# Reshaping a nanobody against a Bradyrhizobium DUF6636 protein

Target, a DUF6636 domain-containing protein from Bradyrhizobium: MVCQFYTDNGQGVLRCDIMNMETRPRRPADCDLDYGHAFEMSAKGNAERICTGDTVMDPSLPVLAYGEVWRRAGFTCRSEQAGLTCFNAMQHGFSLARGKQELF

Starting nanobody, numbered sequentially rather than by an antibody scheme: QVQLQESGGGLVQAGGSLRLSCAASGSTSNIRVSGWYRQAPGKEREFVATILSSGIIFYADSVKGRFTISRDNAKNTVYLQMNSLKPEDTAVYYCAVVVATDSTGDNNYNYWGQGTQVTVSS

Predicted complex (target, then binder):
């Protein structure tokens, strides 16, 4: 899994891609691009699985060892054996593993 | 709707301990995340600790090793055990939860308690 942190109009955004999934979700009718691999949240908003044709090309997060924590701009991420969990300052976020992707 | 009620705040001397409680009532079956935040005067609200329904726990670096978050699912209550308290821990402590309403995650709702004051005297 690869993640990028960037600012959009002064607001932090965290984008993470997972390319190796056991089950890919059904594409929404309003999505003309790839759907399923990309997850995004702003610093205070809900996390979303987004419609996008690109992937993270310039990751901002280091490769995390199991149990290692990354924090920036109100985001917190930790790598677990099962996958990656990230959340923002409002406790919204995602848990990404090969077998399951959850938004919270 | 979910209602949150904090308790356990108060005045304590440095080095002391307090245990905060957050009782959740209402539509509590879909709580995915429970956590504690704090806000000192003139500062932004900051993360303290969180516990996911999966059991995954996170702490802020400033409290790791001194504070422990736990949950009693039978009572729908989340606790924050605060040991070795310091004057810089003085703040209003807020309980917060995230409740899922569907499987897509688009309608997750964040609920906050009213807060409980913790004052650590030197």
């Amino acid at each position: 899994m690869v993640c990028q942190f960037y600012t959009d109009n002064g607001q932090g955004v965290l984008r993470c891609d997972i390319m190796n999934m056991e089950t890919r979700p059904r594409r929404p009718a309003d999505c003309d691009l790839d759907y399923g691999h990309a997850f995004e949240m702003s610093a205070k908003g809900n996390a979303e699985r987004i419609c996008t044709g690109d992937t993270v090309m310039d990751p901002s997060l280091p490769v995390l060892a199991y149990g290692e924590v990354w924090r920036r701009a109100g985001f917190t991420c930790r790598s677990e054996q099962a996958g990656l969990t990230c959340f923002n300052a409002m406790q919204h976020g995602f848990s990404l593993a090969r077998g399951k992707q959850e938004l919270f | 709707q979910v209602q949150l009620q904090e308790s356990g705040g108060g005045l304590v001397q440095a080095g002391g301990s307090l245990r905060l409680s957050c009782a959740a009532s209402g539509s509590t079956s879909n709580i995915r995340v429970s956590g504690w935040y704090r806000q000192a005067p003139g500062k932004e609200r900051e993360f303290v600790a969180t516990i996911l329904s999966s059991g995954i726990i996170f702490y802020a670096d400033s409290v790791k090793g001194r504070f422990t978050i736990s949950r009693d699912n039978a009572k729908n209550t989340v606790y924050l055990q605060m040991n070795s308290l310091k004057p810089e821990d003085t703040a209003v402590y807020y309980c917060a939860v995230v409740v899922a309403t569907d499987s897509t995650g688009d309608n997750n709702y964040n609920y906050w308690g009213q807060g409980t004051q913790v004052t650590v005297s030197s």

All structures and binding effects here are a model's predictions, not measured results.

## CDR2 and CDR1 against the target's strands

The first mutant carried F58Y in CDR2, where the phenylalanine lay against target T76, R78, T85 and F87. It was predicted to grip far less firmly than the parent sequence (the best design so far), and no reliable complex emerged. Tyrosine adds only a hydroxyl, so the ring's tip may have lacked room or a polar partner.

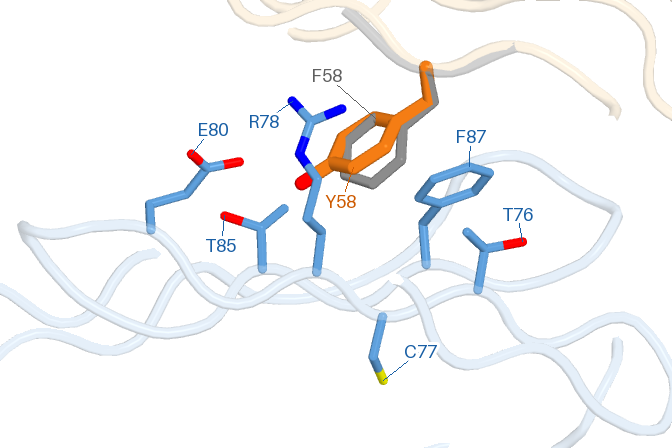
F58Y laid onto the parent's pose near target T76, R78, T85 and F87, with the old side chain gray, the new one orange and target residues blue. These views use one predicted model apiece and draw its polar contacts as dashes; some don't hold up in repeat predictions, and the text doesn't count them.

V33A shortened a CDR1 residue that touched target Q91 and F104. In this mutant, the predicted bond with the target was stronger, and it became the parent sequence. Alanine touched only Q91, while framework Y37 gained a hydrogen bond to the Q91 backbone. The smaller side chain perhaps let the surfaces settle closer.

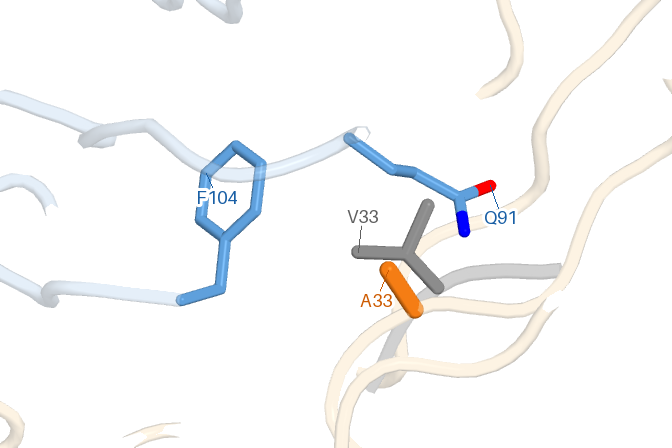
V33A beside target Q91 and F104.

## CDR3 and CDR2 on the target's C-terminal half

V98I enlarged a CDR3 residue resting on target Q91, H92 and F104. With it in place, the binder roughly matched the parent sequence in the model, and the swap was set aside. Isoleucine kept those neighbours, and binder N108 gained a backbone hydrogen bond to target N46. The extra carbon apparently fitted without adding much.

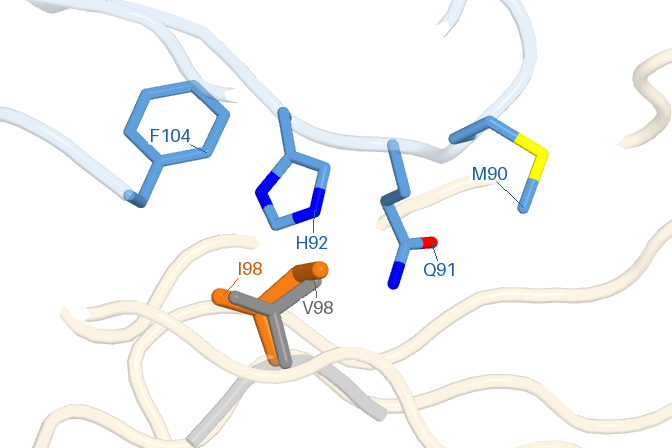
V98I among target Q91, H92 and F104.

V98A trimmed the same valine, together with G105L at a CDR3 glycine that grazed target A47 and L103. This mutant's predicted binding fell far below that of the parent sequence, with no dependable pose. Alanine may have left a cavity, or leucine may have strained the loop.

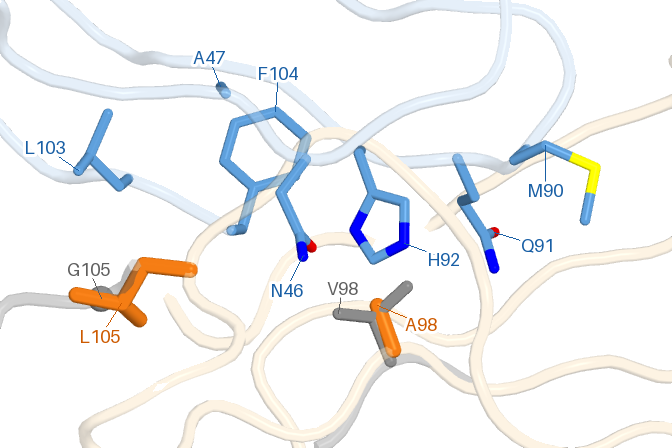
V98A and G105L laid onto the parent's pose near target A47, Q91, H92, L103 and F104.

The next mutant combined F58W, on the target's T76–F87 patch, with D106E and Y109F in CDR3. Binder D106 had brushed target residues 46–49 and L103, and Y109 had brushed H92. What the model showed was much looser binding and no settled placement. Tryptophan's bulk was a plausible cause, given the tyrosine result, but it was not tested alone.

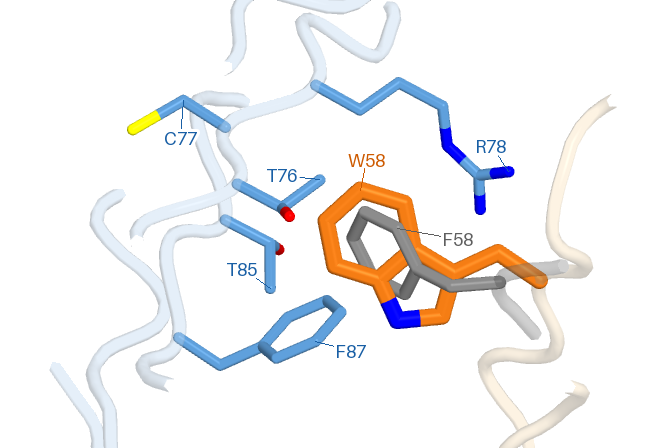
F58W beside target T76, R78, T85 and F87.

F58M changed that ring again, alongside R32K in CDR1. The arginine had formed a salt bridge with target E102, hydrogen-bonded to the L103 backbone and leaned on F104. Predicted affinity was diminished versus the parent sequence. Lysine kept the salt bridge and packing but not the hydrogen bond, methionine missed target T76, and binder N108 lost its bond to the target's F104 backbone. Either swap could have cost grip, since lysine offers fewer donors and methionine lacks a broad, flat face.

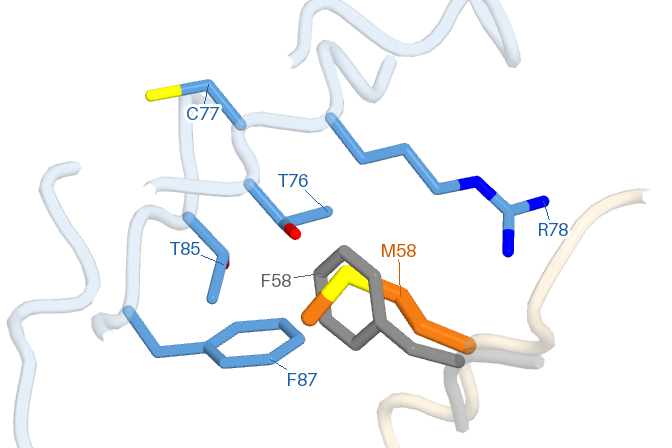
F58M beside target T76, R78, T85 and F87.

## Residues facing Q91 and the target's last strand

G105D placed a charge where binder glycine had skimmed target A47 and L103. The resulting binder was expected to grip about as firmly as the parent sequence, which stayed in place. Aspartate lay against target L103, but binder N108 lost its hydrogen bond to the F104 backbone, so gain and loss may have cancelled.

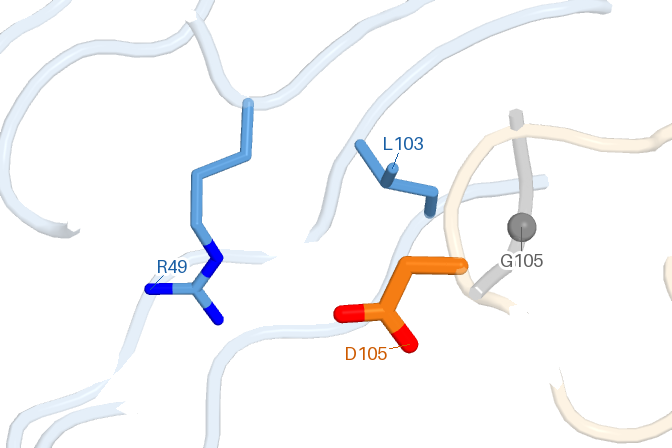
G105D near target R49 and L103.

A33L enlarged the CDR1 alanine touching target Q91. Here the computed bond was far weaker than in the parent sequence, and the binder found no convincing position. Alanine, valine and leucine fared progressively worse, suggesting that space beside Q91 was scarce.

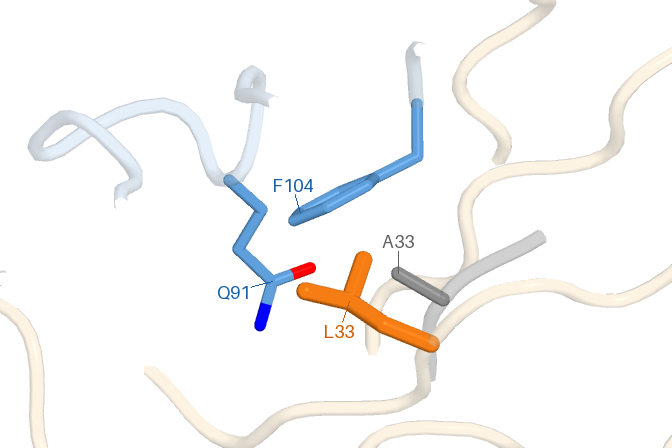
A33L beside target Q91 and F104.

N108G removed a CDR3 side chain that rested on target F104 and hydrogen-bonded to its backbone. With glycine in place, the modelled binder badly underperformed the parent sequence and had no trustworthy pose. The G105D mutant had tolerated losing that hydrogen bond, so lost packing or a floppier loop seemed likelier causes.

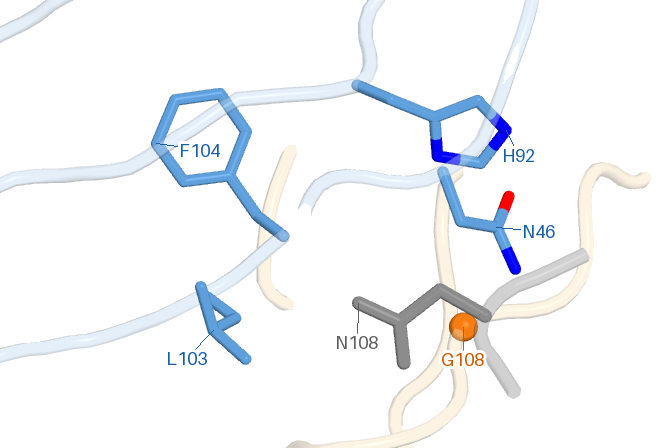
N108G near target N46, H92, L103 and F104.

## The framework-side surface and nearby loops

N107K and N110L came together in CDR3. Binder N107 had no lasting target contact, and N110 only grazed target M90 and H92. This mutant's predicted binding outperformed the parent sequence, and both swaps were carried forward. Leucine settled onto M90, while lysine remained without a steady partner. Binder N108 exchanged its hydrogen bond to target F104 for a backbone bond to N46. Pairing leucine with a greasy methionine was an appealing explanation, though lysine's share remained unknown.

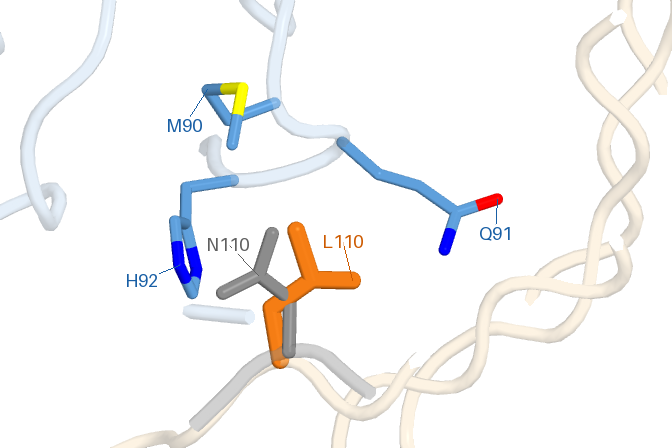
N110L beside target M90, Q91 and H92.

Y59I, A96W and V97D followed as one mutant. Binder Y59 in CDR2 had made a backbone hydrogen bond to target R71; in CDR3, A96 had made one to Q91, and V97 had brushed Q91. The prediction was looser binding than in the parent sequence. Neither I59 nor D97 held a steady contact, and W96 pressed against Q91 without the backbone bond. Binder A33 and G35 lost their Q91 contacts, and Y37 switched from that residue's backbone to its side chain. Tryptophan may have crowded the Q91 site, though the other swaps could also have mattered.

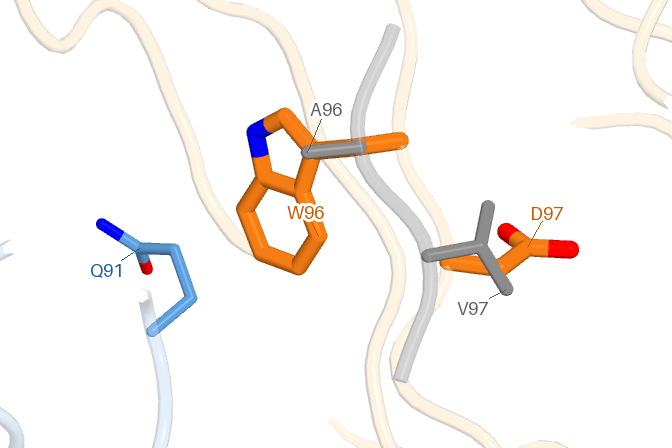
A96W and V97D around target Q91.

L110Y put a ring in place of the leucine on target M90. Computed affinity dropped sharply from that of the parent sequence, leaving the complex unresolved. Tyrosine was perhaps too long, rigid or polar for a spot that accepted leucine.

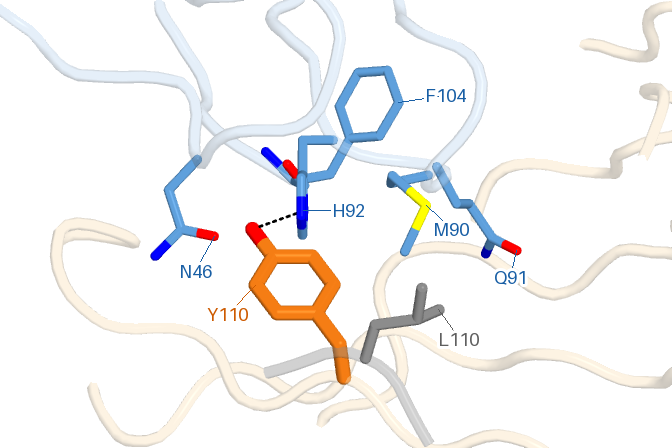
L110Y near target M90, Q91 and H92.

Another mutant joined L52Q, at a CDR2 leucine lying on target F104, with A96S and Y109F. Binder A96 had bonded to target Q91 through its backbone, and Y109 had lightly touched H92. The trio was predicted to grip much less firmly than the parent sequence, with no credible pose. A polar glutamine would be a poor partner for the F104 ring, but its effect could not be separated.

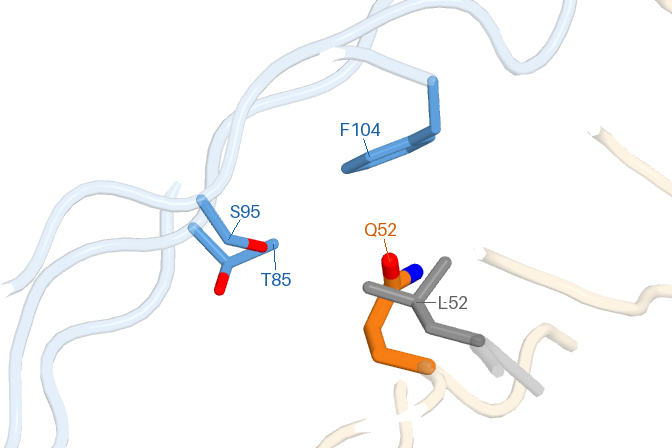
L52Q near target T85, S95 and F104.

L52V shortened that leucine, while G35T added a side chain to the CDR1 glycine whose backbone bonded to target Q91. In this mutant, the modelled bond was much weaker than in the parent sequence, and the placement was uncertain. Valine may have fallen short of target F104, or threonine may have obstructed Q91.

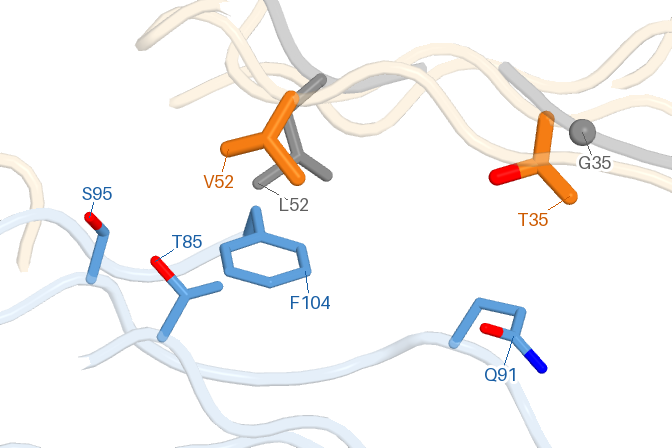
L52V and G35T near target Q91 and F104.

## The patch from M90 to H92 and its surroundings

Y59F, V98I and Y109E were introduced together. The old residues had, respectively, bonded through the backbone to target R71, rested on Q91, H92 and F104, and grazed H92. With these in place, the binder was predicted to outperform the parent sequence, and it took over that role. All three positions kept their contacts, which left the gain unexplained. V98I alone had been neutral in an earlier background, hinting at the other swaps or at the combination.

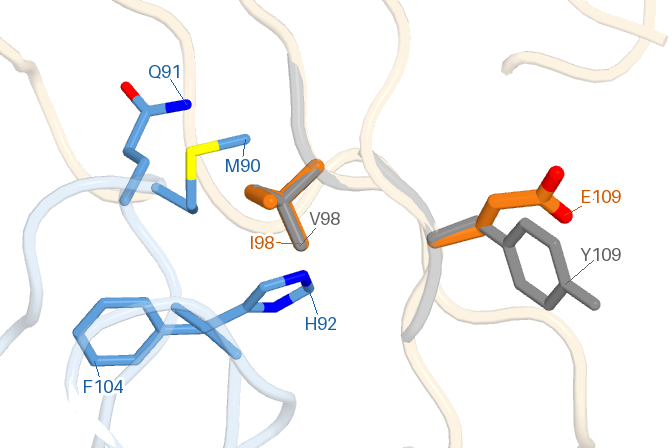
V98I and Y109E near target Q91, H92 and F104.

I98R put a charge where isoleucine met target Q91, H92 and F104. This mutant's expected binding lagged far behind the parent sequence, and no clear pose formed. A site that accepted valine and isoleucine probably could not house a long, charged side chain.

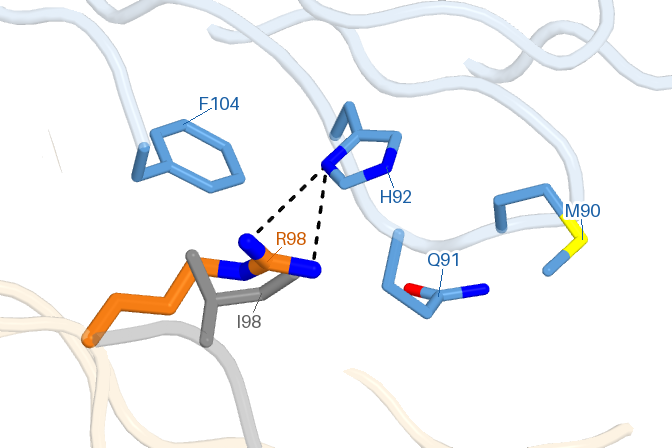
I98R among target Q91, H92 and F104.

G35T returned with S53R in CDR2 and G105P in CDR3. Binder G35 had hydrogen-bonded to target Q91, S53 had no regular partner, and G105 had skimmed L103. The model gave far looser binding than for the parent sequence, without a dependable complex. Both G35T mutants thus fared poorly, consistent with crowding at Q91, although arginine or a loop-stiffening proline could also have been responsible.

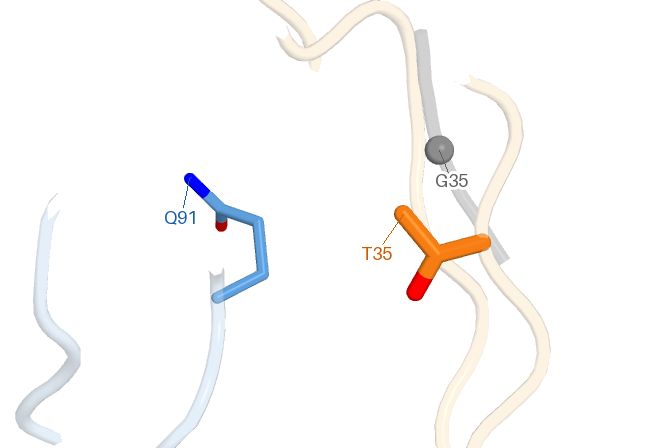
G35T beside target Q91.

L52V and L110R replaced the binder leucines lying on target F104 and M90, respectively. Predicted affinity was greatly diminished versus the parent sequence, and the binder could not be placed with confidence. Either a shorter reach toward F104 or a charge against M90 could have spoiled a hydrophobic contact.

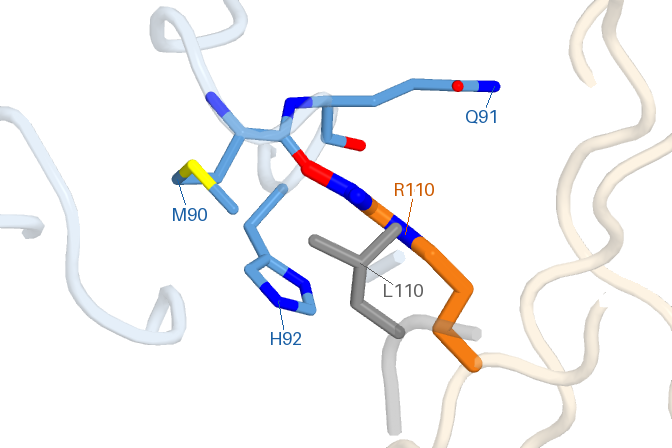
L110R near target M90, Q91 and H92.

## The complete interface

The best design carried V33A, Y59F, V98I, N107K, Y109E and N110L, and was predicted to bind far better than the starting nanobody, in a confidently modelled complex.

Its sequence: QVQLQESGGGLVQAGGSLRLSCAASGSTSNIRASGWYRQAPGKEREFVATILSSGIIFFADSVKGRFTISRDNAKNTVYLQMNSLKPEDTAVYYCAVIVATDSTGDKNELYWGQGTQVTVSS

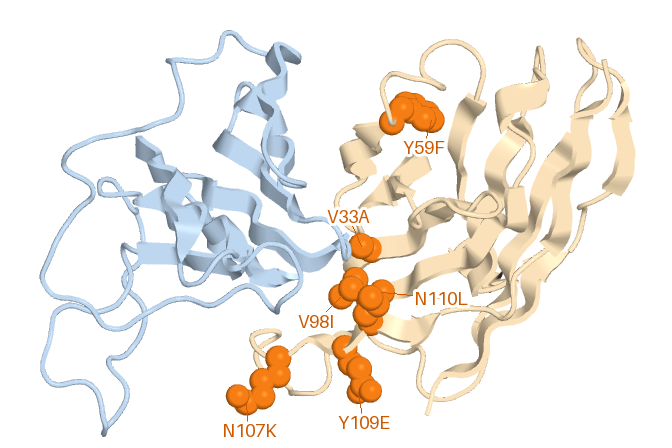
The whole final complex, with the target pale blue, the binder pale orange and side chains that differ from the start as orange spheres.

The predictions favor a close fit around target Q91, which was held by hydrogen bonds from binder Y37, T50 and the backbones of G35 and A96. They favor alanine at binder position 33 and valine or isoleucine at 98. Keeping 35 and 96 small also looks prudent, though those were only changed alongside other swaps.

On the target's hydrophobic spots, they favor phenylalanine at binder 58 over T76, R78, T85 and F87, with framework F47 also on F87. Leucine is preferred at 52 against target F104, and at 110 against M90, which framework W112 also touched. Binder N108 is worth keeping against F104. The polar anchors in the final model were salt bridges from binder R32 to target E102 and from D61 to R71, plus backbone bonds from I57 to R78 and from F59 to R71.

The clearest things to avoid are tyrosine at binder 58 or 110, leucine at 33, arginine at 98 and glycine at 108, each of which sharply lowered predicted binding on its own. Added charge was tolerated at the margins, at binder 105, 107 and 109, while the core favors snug, mostly nonpolar side chains.